# Shaping a nanobody against a KTSC domain

Our target is a KTSC domain-containing protein from Salisediminibacterium. The site combines a helical stretch, offering hydrophobic side chains and a lysine, with a strand near the amino terminus and neighbouring loops.

Here is the target: MEQTTIRDGYFDHLKFDDSNKQLHVRFSSGKYFLHYEVNKFDYIGLLSSSQMRRYYEDTILKKYPPEDMKN

And here is our starting nanobody: QVQLVESGGGLVRPGGSLRLSCAASGSVFKILDMGWYRQAPGKQRELVARIYRGGIIDYADSVKGRFTISRDNAKNAVYLQMNSLKPEDTAVYYCNAVVKGDVMKEYWGQGTQVTVSS

Modelled complex:
């Protein structure tokens, strides 16, 4: 399982479970989304993007509706 | 097309260190990330470390604090410094790269054996 600290003012950190194809997103606001059935290449595209928030909102949120984990 | 060539594997005692190298050649301009996976006998291949084009780095939880990935952009190479090696680190280590073209493609090296044993 991969865990990446971003802390860019929007994301706090990301965790990608490649075995289960699950992307965990913790936001700087304290929100926590879980995305199911996430393709590895979309995760790699996100982490390689020069505009990560835009990629997330335009690609990840649209392709993989999240579960709001409400903590 | 991208070709990946690993080196640096070998036999080492527990607590020892090794440094793996992977050189990329070919259409390297479009590489999005480079990294290392490993596969032990009877187990699935797993991520060890990955460095993205923008400099973000992922580590597997099991290697954090012991392994360090680094990149030489001029040589199109990545390195894995493996410290405090344990028998559980024994595996074939594969270099990996994902390349953006019209579609995304994944490339693998041939693998290098790392054995941690007394």
């Amino acid at each position: 399982m991969e865990q990446t600290t971003i802390r860019d003012g929007y994301f706090d950190h990301l965790k990608f479970d490649d075995s289960n194809k699950q992307l965990h997103v913790r936001f700087s606001s304290g929100k926590y989304f879980l995305h199911y059935e996430v393709n590895k290449f979309d995760y790699i595209g996100l982490l390689s993007s020069s505009q990560m928030r835009r990629y997330y909102e335009d690609t990840i949120l649209k392709k993989y509706p999240p579960e709001d984990m409400k903590n | 097309q991208v070709q990946l060539v690993e080196s640096g594997g070998g036999l080492v005692r527990p607590g020892g260190s090794l440094r793996l190298s992977c050189a990329a050649s070919g259409s390297v301009f479009k590489i999005l990330d480079m990294g290392w996976y490993r596969q032990a006998p009877g187990k699935q291949r797993e991520l060890v470390a990955r460095i993205y084009r923008g400099g973000i780095i992922d580590y597997a939880d099991s290697v954090k604090g012991r392994f360090t990935i680094s990149r030489d952009n001029a040589k199109n190479a990545v390195y894995l410094q493996m410290n405090s090696l344990k028998p559980e680190d024994t595996a074939v280590y594969y270099c990996n790269a994902v390349v953006k073209g019209d579609v995304m493609k994944e490339y693998w090296g041939q693998g290098t054996q790392v054995t941690v044993s007394s």

Every structure and binding effect I describe is a computational prediction, not a measurement. Numbering runs sequentially along each chain, without an antibody scheme.

At the start, the binder's CDR2 loop covers target Ile44 and Leu47 and reaches Glu2 and Thr4 on the strand. CDR3 meets target Lys40 and Phe41, and CDR1 touches target Ser48. Each mutant is built from, and compared with, the best design so far, which I call the reference.

## 1. Arginine 50 to histidine, isoleucine 56 to proline, isoleucine 57 to glycine

In CDR2, Arg50 forms a salt bridge with target Glu2, Ile56 rests on target Leu47 and Met52, and Ile57 grazes target Thr4. Following these mutations, the nanobody is predicted to bind far less tightly. No reliable pose emerges. Proline and glycine may disturb the backbone, but we cannot separate that from losing arginine.

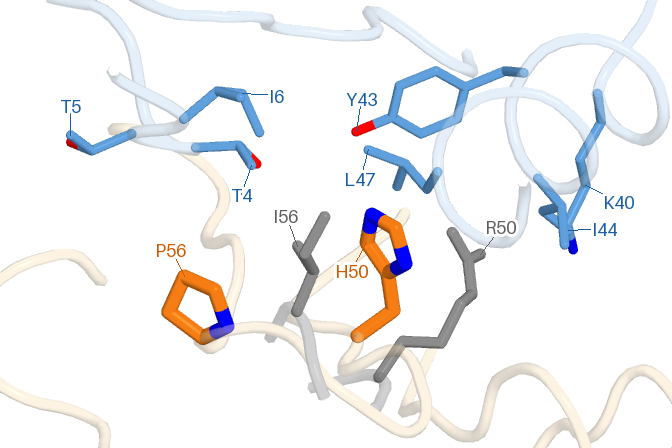
Arginine 50 to histidine and isoleucine 56 to proline, with old side chains gray, new ones orange, and target residues, including Ile44 and Leu47, blue. Dashes in these pictures mark polar contacts in a single prediction; some don't hold up in repeat predictions, and the text doesn't count them.

## 2. Methionine 104 to valine

Met104, in CDR3, lies against target Phe41. The predicted affinity with valine trails the reference by a wide margin. The complex becomes uncertain, perhaps because a short, branched side chain cannot reach the ring.

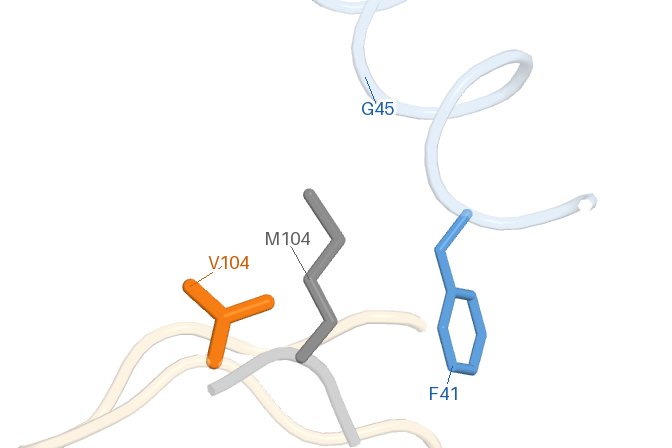
Methionine 104 to valine, overlaid on the reference pose near target Phe41.

## 3. Arginine 53 to glutamate

Arg53, in CDR2, only brushes target Ser48. Glutamate versus the reference: far weaker, by prediction. There is no dependable pose, and so faint a contact does not explain the loss. A negative charge may be unwelcome here.

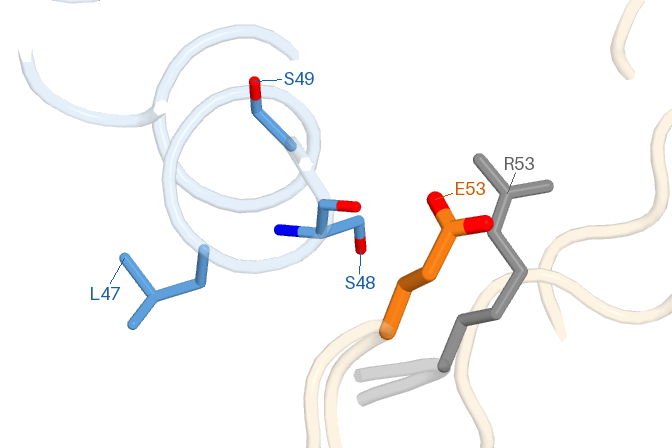
Arginine 53 to glutamate, overlaid on the reference pose near target Ser48.

## 4. Methionine 104 to leucine

We return to the binder methionine beside target Phe41. With leucine, the computed affinity is sharply down. The binder cannot be placed with confidence. Leucine is hydrophobic and similar in size, so methionine's flexible, unbranched shape may be what matters.

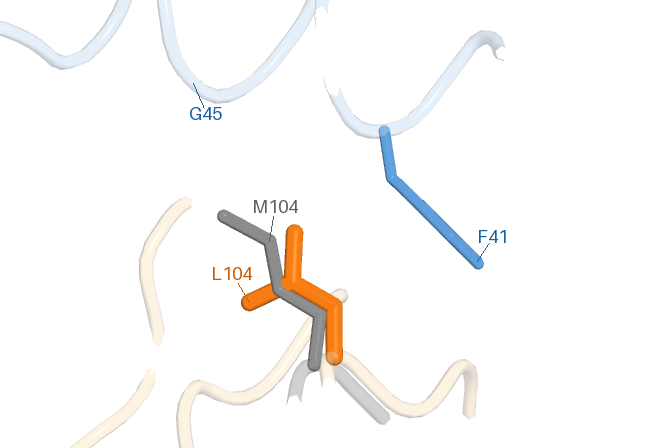
Methionine 104 to leucine, beside target Phe41 and Gly45.

## 5. Valine 98 to phenylalanine

Val98, in CDR3, nestles against target Phe41 and Ile44. Against the reference, this mutation is predicted to leave a much poorer binder. No convincing complex forms, and I suspect the ring is too bulky for that space.

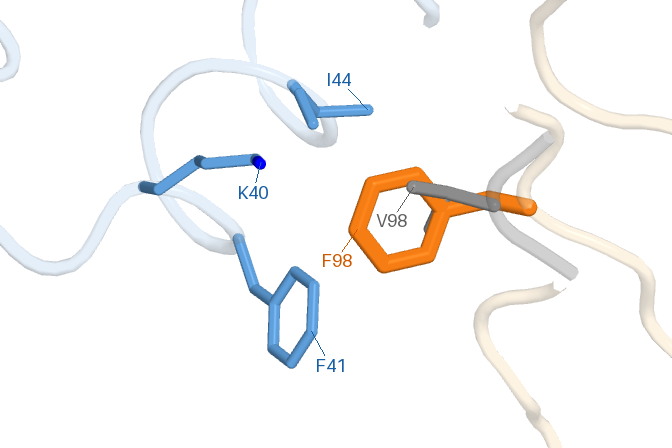
Valine 98 to phenylalanine, overlaid on the reference pose near target Phe41 and Ile44.

## 6. Tyrosine 52 to methionine, methionine 104 to isoleucine, glutamate 106 to methionine

Binder Tyr52 covers target Ile44 and Leu47. Binder Met104 and Glu106 touch target Phe41, and the glutamate also pairs with target Lys40. After these mutations, we expect a large loss in affinity. The pose is unresolved, and losing the ring, the unbranched chain or the salt bridge could each contribute. Our reference is still the starting design.

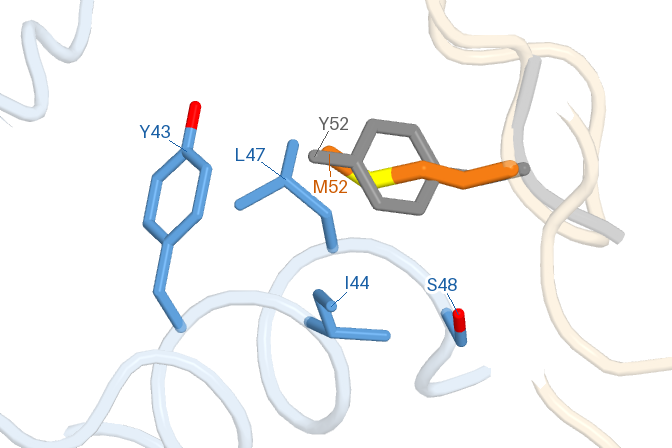
Tyrosine 52 to methionine, overlaid on the reference pose near target Ile44 and Leu47.

## 7. Glycine 54 to threonine

Gly54, in CDR2, has no lasting contact with the target. Following this mutation, the nanobody is predicted to bind far more tightly, and it becomes the reference.

Thr54 hydrogen-bonds to the backbone of target Leu47 and sits against Ser48 and Ser49. Next door, binder Arg53 gains a hydrogen bond to the backbone of target Ser48. Backbone groups at a helix end often lack partners, so a small hydroxyl side chain plausibly anchors the loop there.

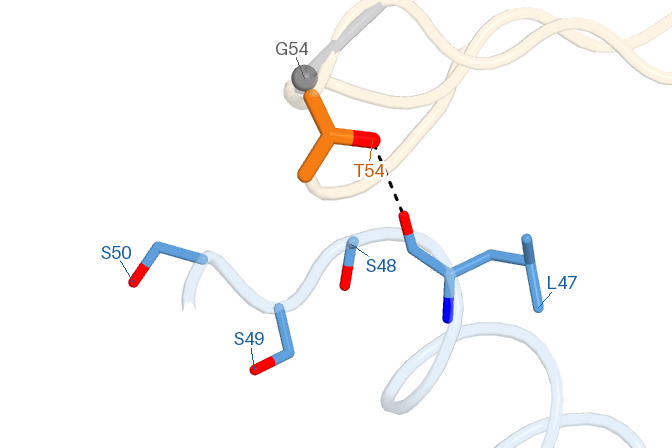
Glycine 54 to threonine, beside target Leu47, Ser48 and Ser49.

## 8. Leucine 32 to serine, threonine 54 to alanine, tyrosine 59 to methionine

Binder Leu32 now touches target Ile44 and Ser48, Thr54 holds the helix end, and Tyr59 skims the target's amino terminus. The modelled affinity of this mutant falls far short of the reference. It has no trustworthy pose. Alanine lacks threonine's hydroxyl, a likely cost, although the other mutations may share the blame.

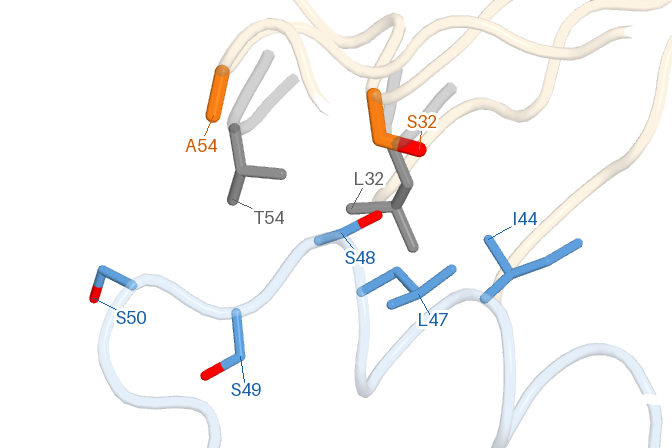
Threonine 54 to alanine and leucine 32 to serine, near target Ile44, Leu47 and Ser48.

## 9. Tyrosine 52 to phenylalanine

Tyr52, in CDR2, lies across target Ile44, Leu47 and Ser48. Phenylalanine versus the reference: stronger in the prediction, so we carry it forward.

The ring now contacts target Tyr43, Ile44 and Leu47, a largely hydrophobic patch where a hydroxyl may be costly to bury. Binder Arg50 also switches its salt bridge from target Glu2 to Asp18 and moves away from the like-charged Lys40, so the benefit may extend beyond the ring.

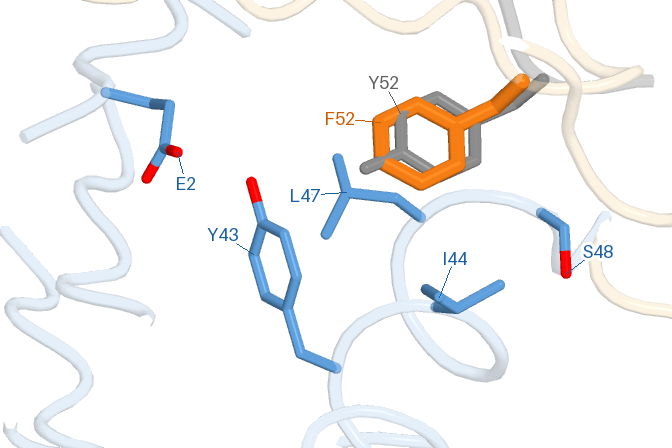
Tyrosine 52 to phenylalanine, among target Tyr43, Ile44 and Leu47.

## 10. Aspartate 58 to alanine

Asp58, in CDR2, hydrogen-bonds to target Thr4 and Tyr43. With alanine, the computed affinity is up, and this mutant takes over as the reference.

Ala58 rests against target Glu2, and binder Arg50 returns to that glutamate. Binder Leu32 gains a backbone hydrogen bond to target Ser48. My reading is that removing an acid near Glu2 is worth more than the hydrogen bonds it made.

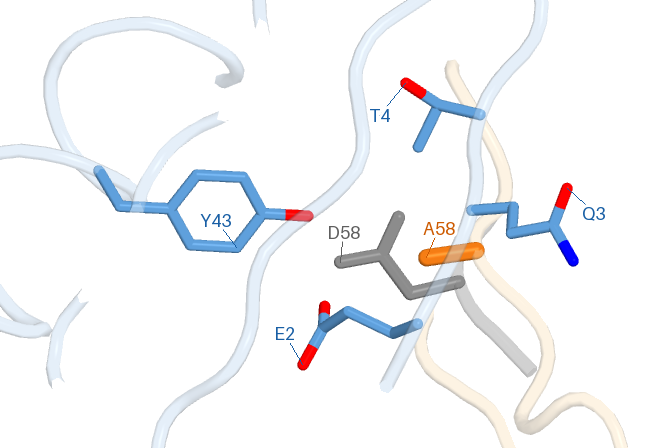
Aspartate 58 to alanine, near target Glu2, Thr4 and Tyr43.

## 11. Aspartate 33 to alanine, arginine 53 to serine, isoleucine 56 to leucine

On the binder, Asp33 grazes target Ile44, Arg53 bonds to the backbone of target Ser48, and Ile56 contacts target Thr4, Ile6 and Leu47. After these mutations, the binder shows a predicted gain in affinity, and we keep all three.

Leu56 trades target Ile6 for Met52, and binder Ile57 gains a backbone hydrogen bond to target Thr4. Ala33 and Ser53 make only glancing contact, and binder Leu32 and Asp61 lose backbone hydrogen bonds. A better fit along the strand could explain the gain, but no single mutation can take the credit.

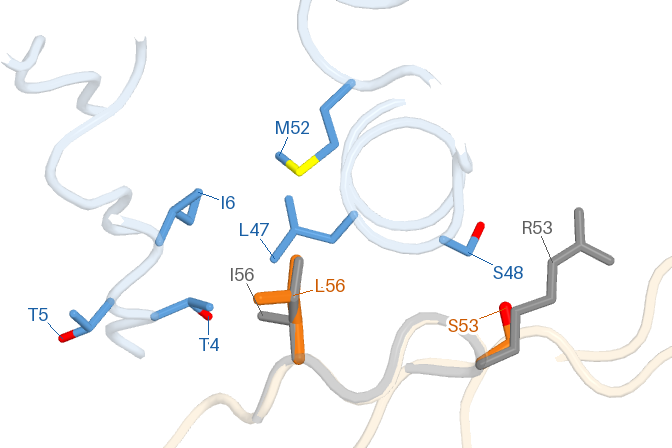
Isoleucine 56 to leucine and arginine 53 to serine, near target Thr4, Leu47, Ser48 and Met52.

## 12. Glutamate 106 to asparagine

Glu106, in CDR3, forms a salt bridge with target Lys40 and leans on Phe41. Following this mutation, the nanobody is expected to bind less tightly. Asn106 still touches the ring, but the salt bridge goes, as does the hydrogen bond from framework Tyr37 to target Lys40. The charge probably helps hold that lysine in place.

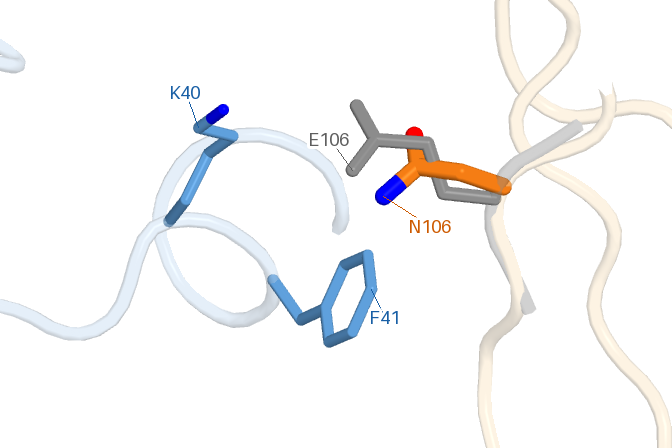
Glutamate 106 to asparagine, beside target Lys40 and Phe41.

## 13. Threonine 54 to serine

Binder Thr54 bonds to the backbone of target Leu47 and touches Ser48 and Ser49. The predicted affinity with serine roughly equals that of the reference, so threonine stays. Serine loses the Ser49 contact but keeps the hydrogen bond, suggesting that the hydroxyl matters more than the methyl.

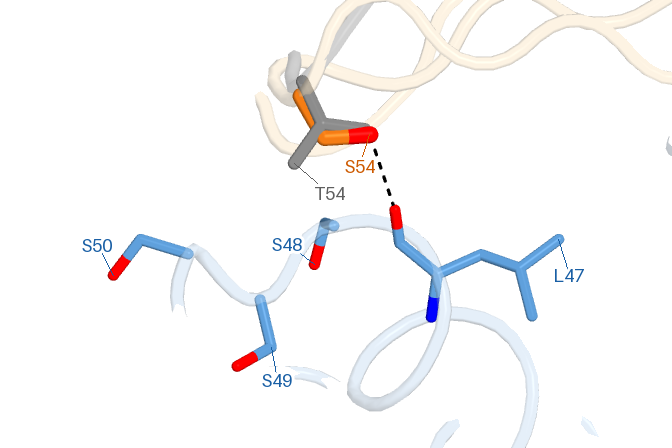
Threonine 54 to serine, beside target Leu47, Ser48 and Ser49.

## 14. Arginine 50 to glycine, threonine 54 to asparagine, isoleucine 57 to valine

In CDR2, Arg50 pairs with target Glu2, Thr54 grips the helix end, and the Ile57 backbone bonds to target Thr4. This mutant versus the reference: much weaker, as modelled.

Asn54 bonds to the backbones of target Leu47 and Ser49, and Val57 keeps its backbone bond, while Gly50 makes no steady contact. The lost salt bridge is my main suspect, though it is not tested alone.

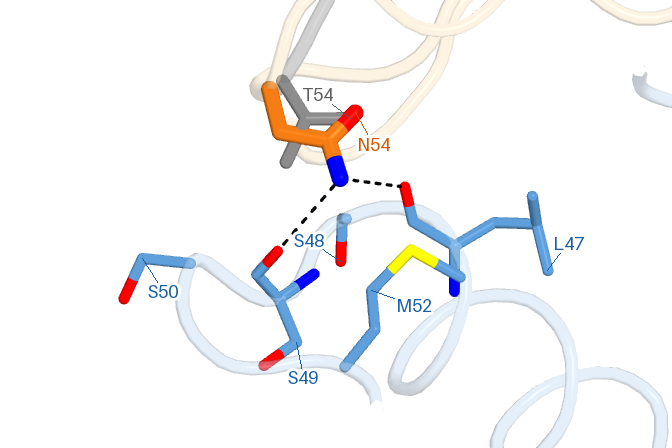
Threonine 54 to asparagine, near target Leu47, Ser48 and Ser49.

## 15. Alanine 33 to threonine

Ala33, in CDR1, scarcely reaches target Ile44. With threonine, the computed affinity is essentially flat, and we keep alanine. Binder Thr33 and Leu32 both settle against Ile44, and Leu32 regains its backbone bond to target Ser48. Added contacts, then, need not improve a design.

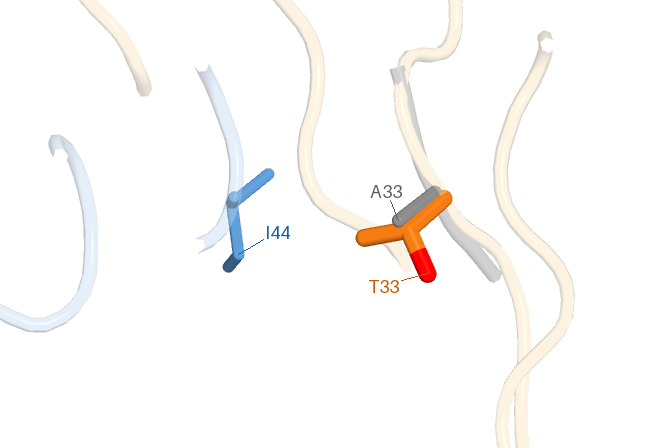
Alanine 33 to threonine, beside target Ile44.

## 16. Serine 53 to leucine

Binder Ser53 lightly touches target Ser48. Against the reference, leucine is predicted to leave binding about unchanged, so serine stays. Leucine makes just as little contact, which probably explains the tolerance.

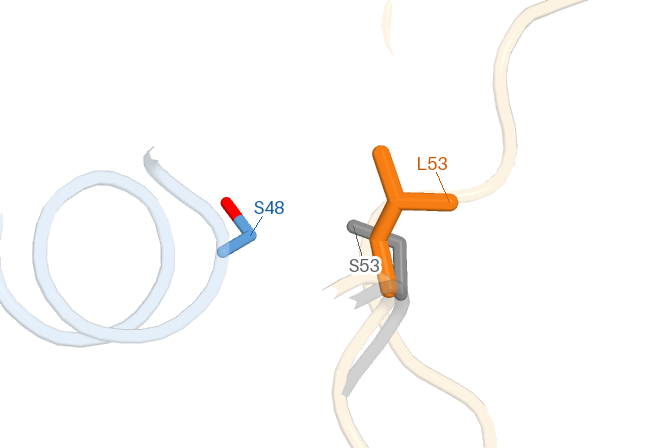
Serine 53 to leucine, beside target Ser48.

## 17. Leucine 32 to histidine, phenylalanine 52 to tyrosine, leucine 56 to valine

On the binder, Leu32 meets target Ser48, Phe52 covers the helix patch, and Leu56 touches target Thr4, Leu47 and Met52. After these mutations, we see a large predicted loss in affinity.

His32 keeps its contact. Tyr52 bonds to target Glu2 but leaves Tyr43, Val56 swaps target Met52 for Ile6, and binder Ile57 loses its backbone bond. Restoring tyrosine undoes an earlier gain and valine may be too short, but their shares are unknown.

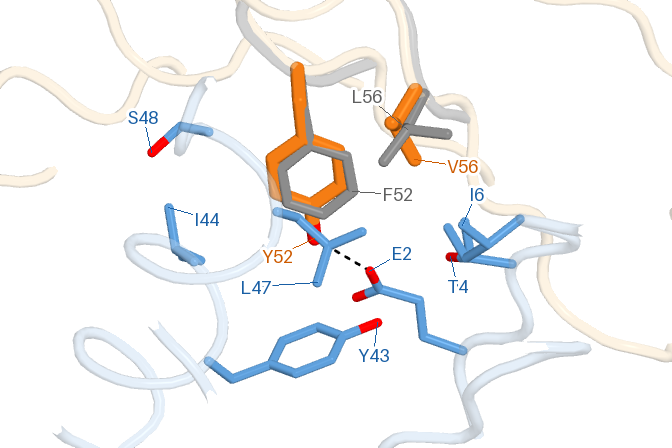
Phenylalanine 52 to tyrosine and leucine 56 to valine, near target Glu2, Thr4, Ile44 and Leu47.

## 18. Leucine 32 to methionine

Leu32, in CDR1, rests on target Ser48. Following this mutation, the nanobody is predicted to bind about as tightly as the reference, which we retain. Methionine makes the same contact, so either hydrophobic shape seems adequate.

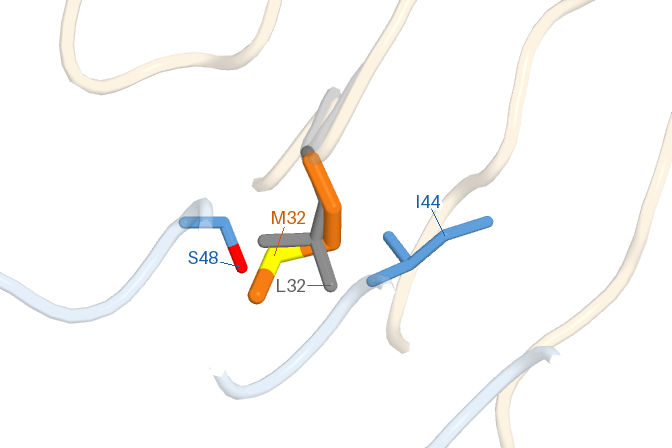
Leucine 32 to methionine, near target Ile44 and Ser48.

## 19. Glutamate 106 to tryptophan

Binder Glu106 pairs with target Lys40 and touches Phe41. The affinity predicted with tryptophan trails that of the reference. Its ring lies against the lysine, but the salt bridge is gone, binder Tyr37 loses its hydrogen bond, and binder Val98 leaves target Phe41. Bulk apparently cannot replace charge here.

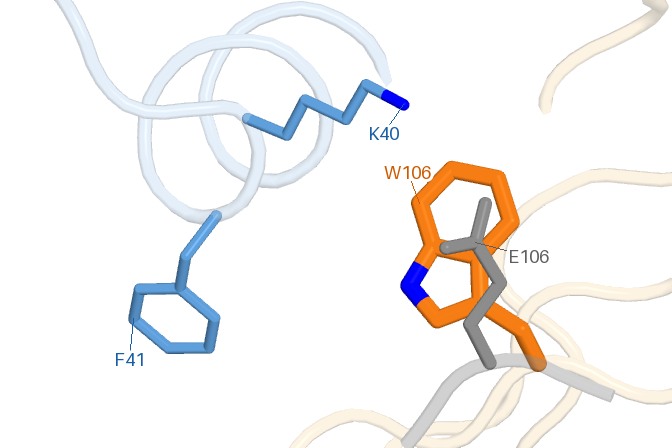
Glutamate 106 to tryptophan, beside target Lys40 and Phe41.

## What this target wants

The best design is mutant 11, predicted to bind far better than the start, with a confidently modelled interface. It carries aspartate 33 to alanine, tyrosine 52 to phenylalanine, arginine 53 to serine, glycine 54 to threonine, isoleucine 56 to leucine and aspartate 58 to alanine.

Here is its sequence: QVQLVESGGGLVRPGGSLRLSCAASGSVFKILAMGWYRQAPGKQRELVARIFSTGLIAYADSVKGRFTISRDNAKNAVYLQMNSLKPEDTAVYYCNAVVKGDVMKEYWGQGTQVTVSS

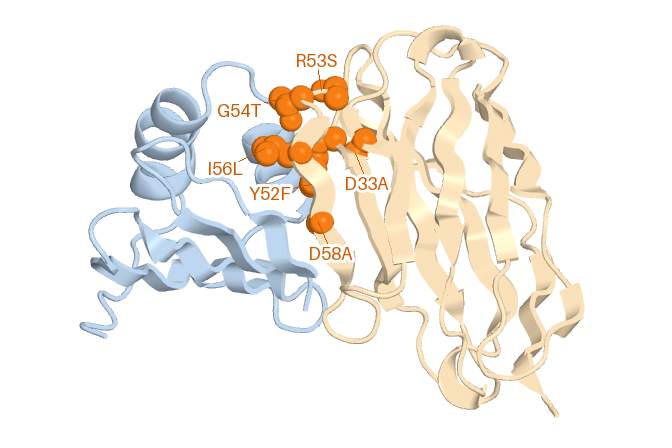
The whole final complex, with the target pale blue, the binder pale orange, and side chains that differ from the start as orange spheres.

In CDR2, the predictions favor threonine or serine at 54 to engage the backbone of target Leu47, phenylalanine at 52 on the hydrophobic helix face, and alanine over aspartate at 58 beside target Glu2. Binder Arg50, pairing with that glutamate, and Leu56, reaching target Met52, also look useful, though that evidence comes from combined mutations.

In CDR3, they favor compact Val98 and flexible Met104 against target Phe41, and glutamate at 106 to hold target Lys40 alongside framework Tyr37. Binder positions 32, 33 and 53 allow some variety. What the predictions tell us to avoid is an aromatic ring at 98, a branched chain at 104, glutamate at 53, and giving up the negative charge at 106.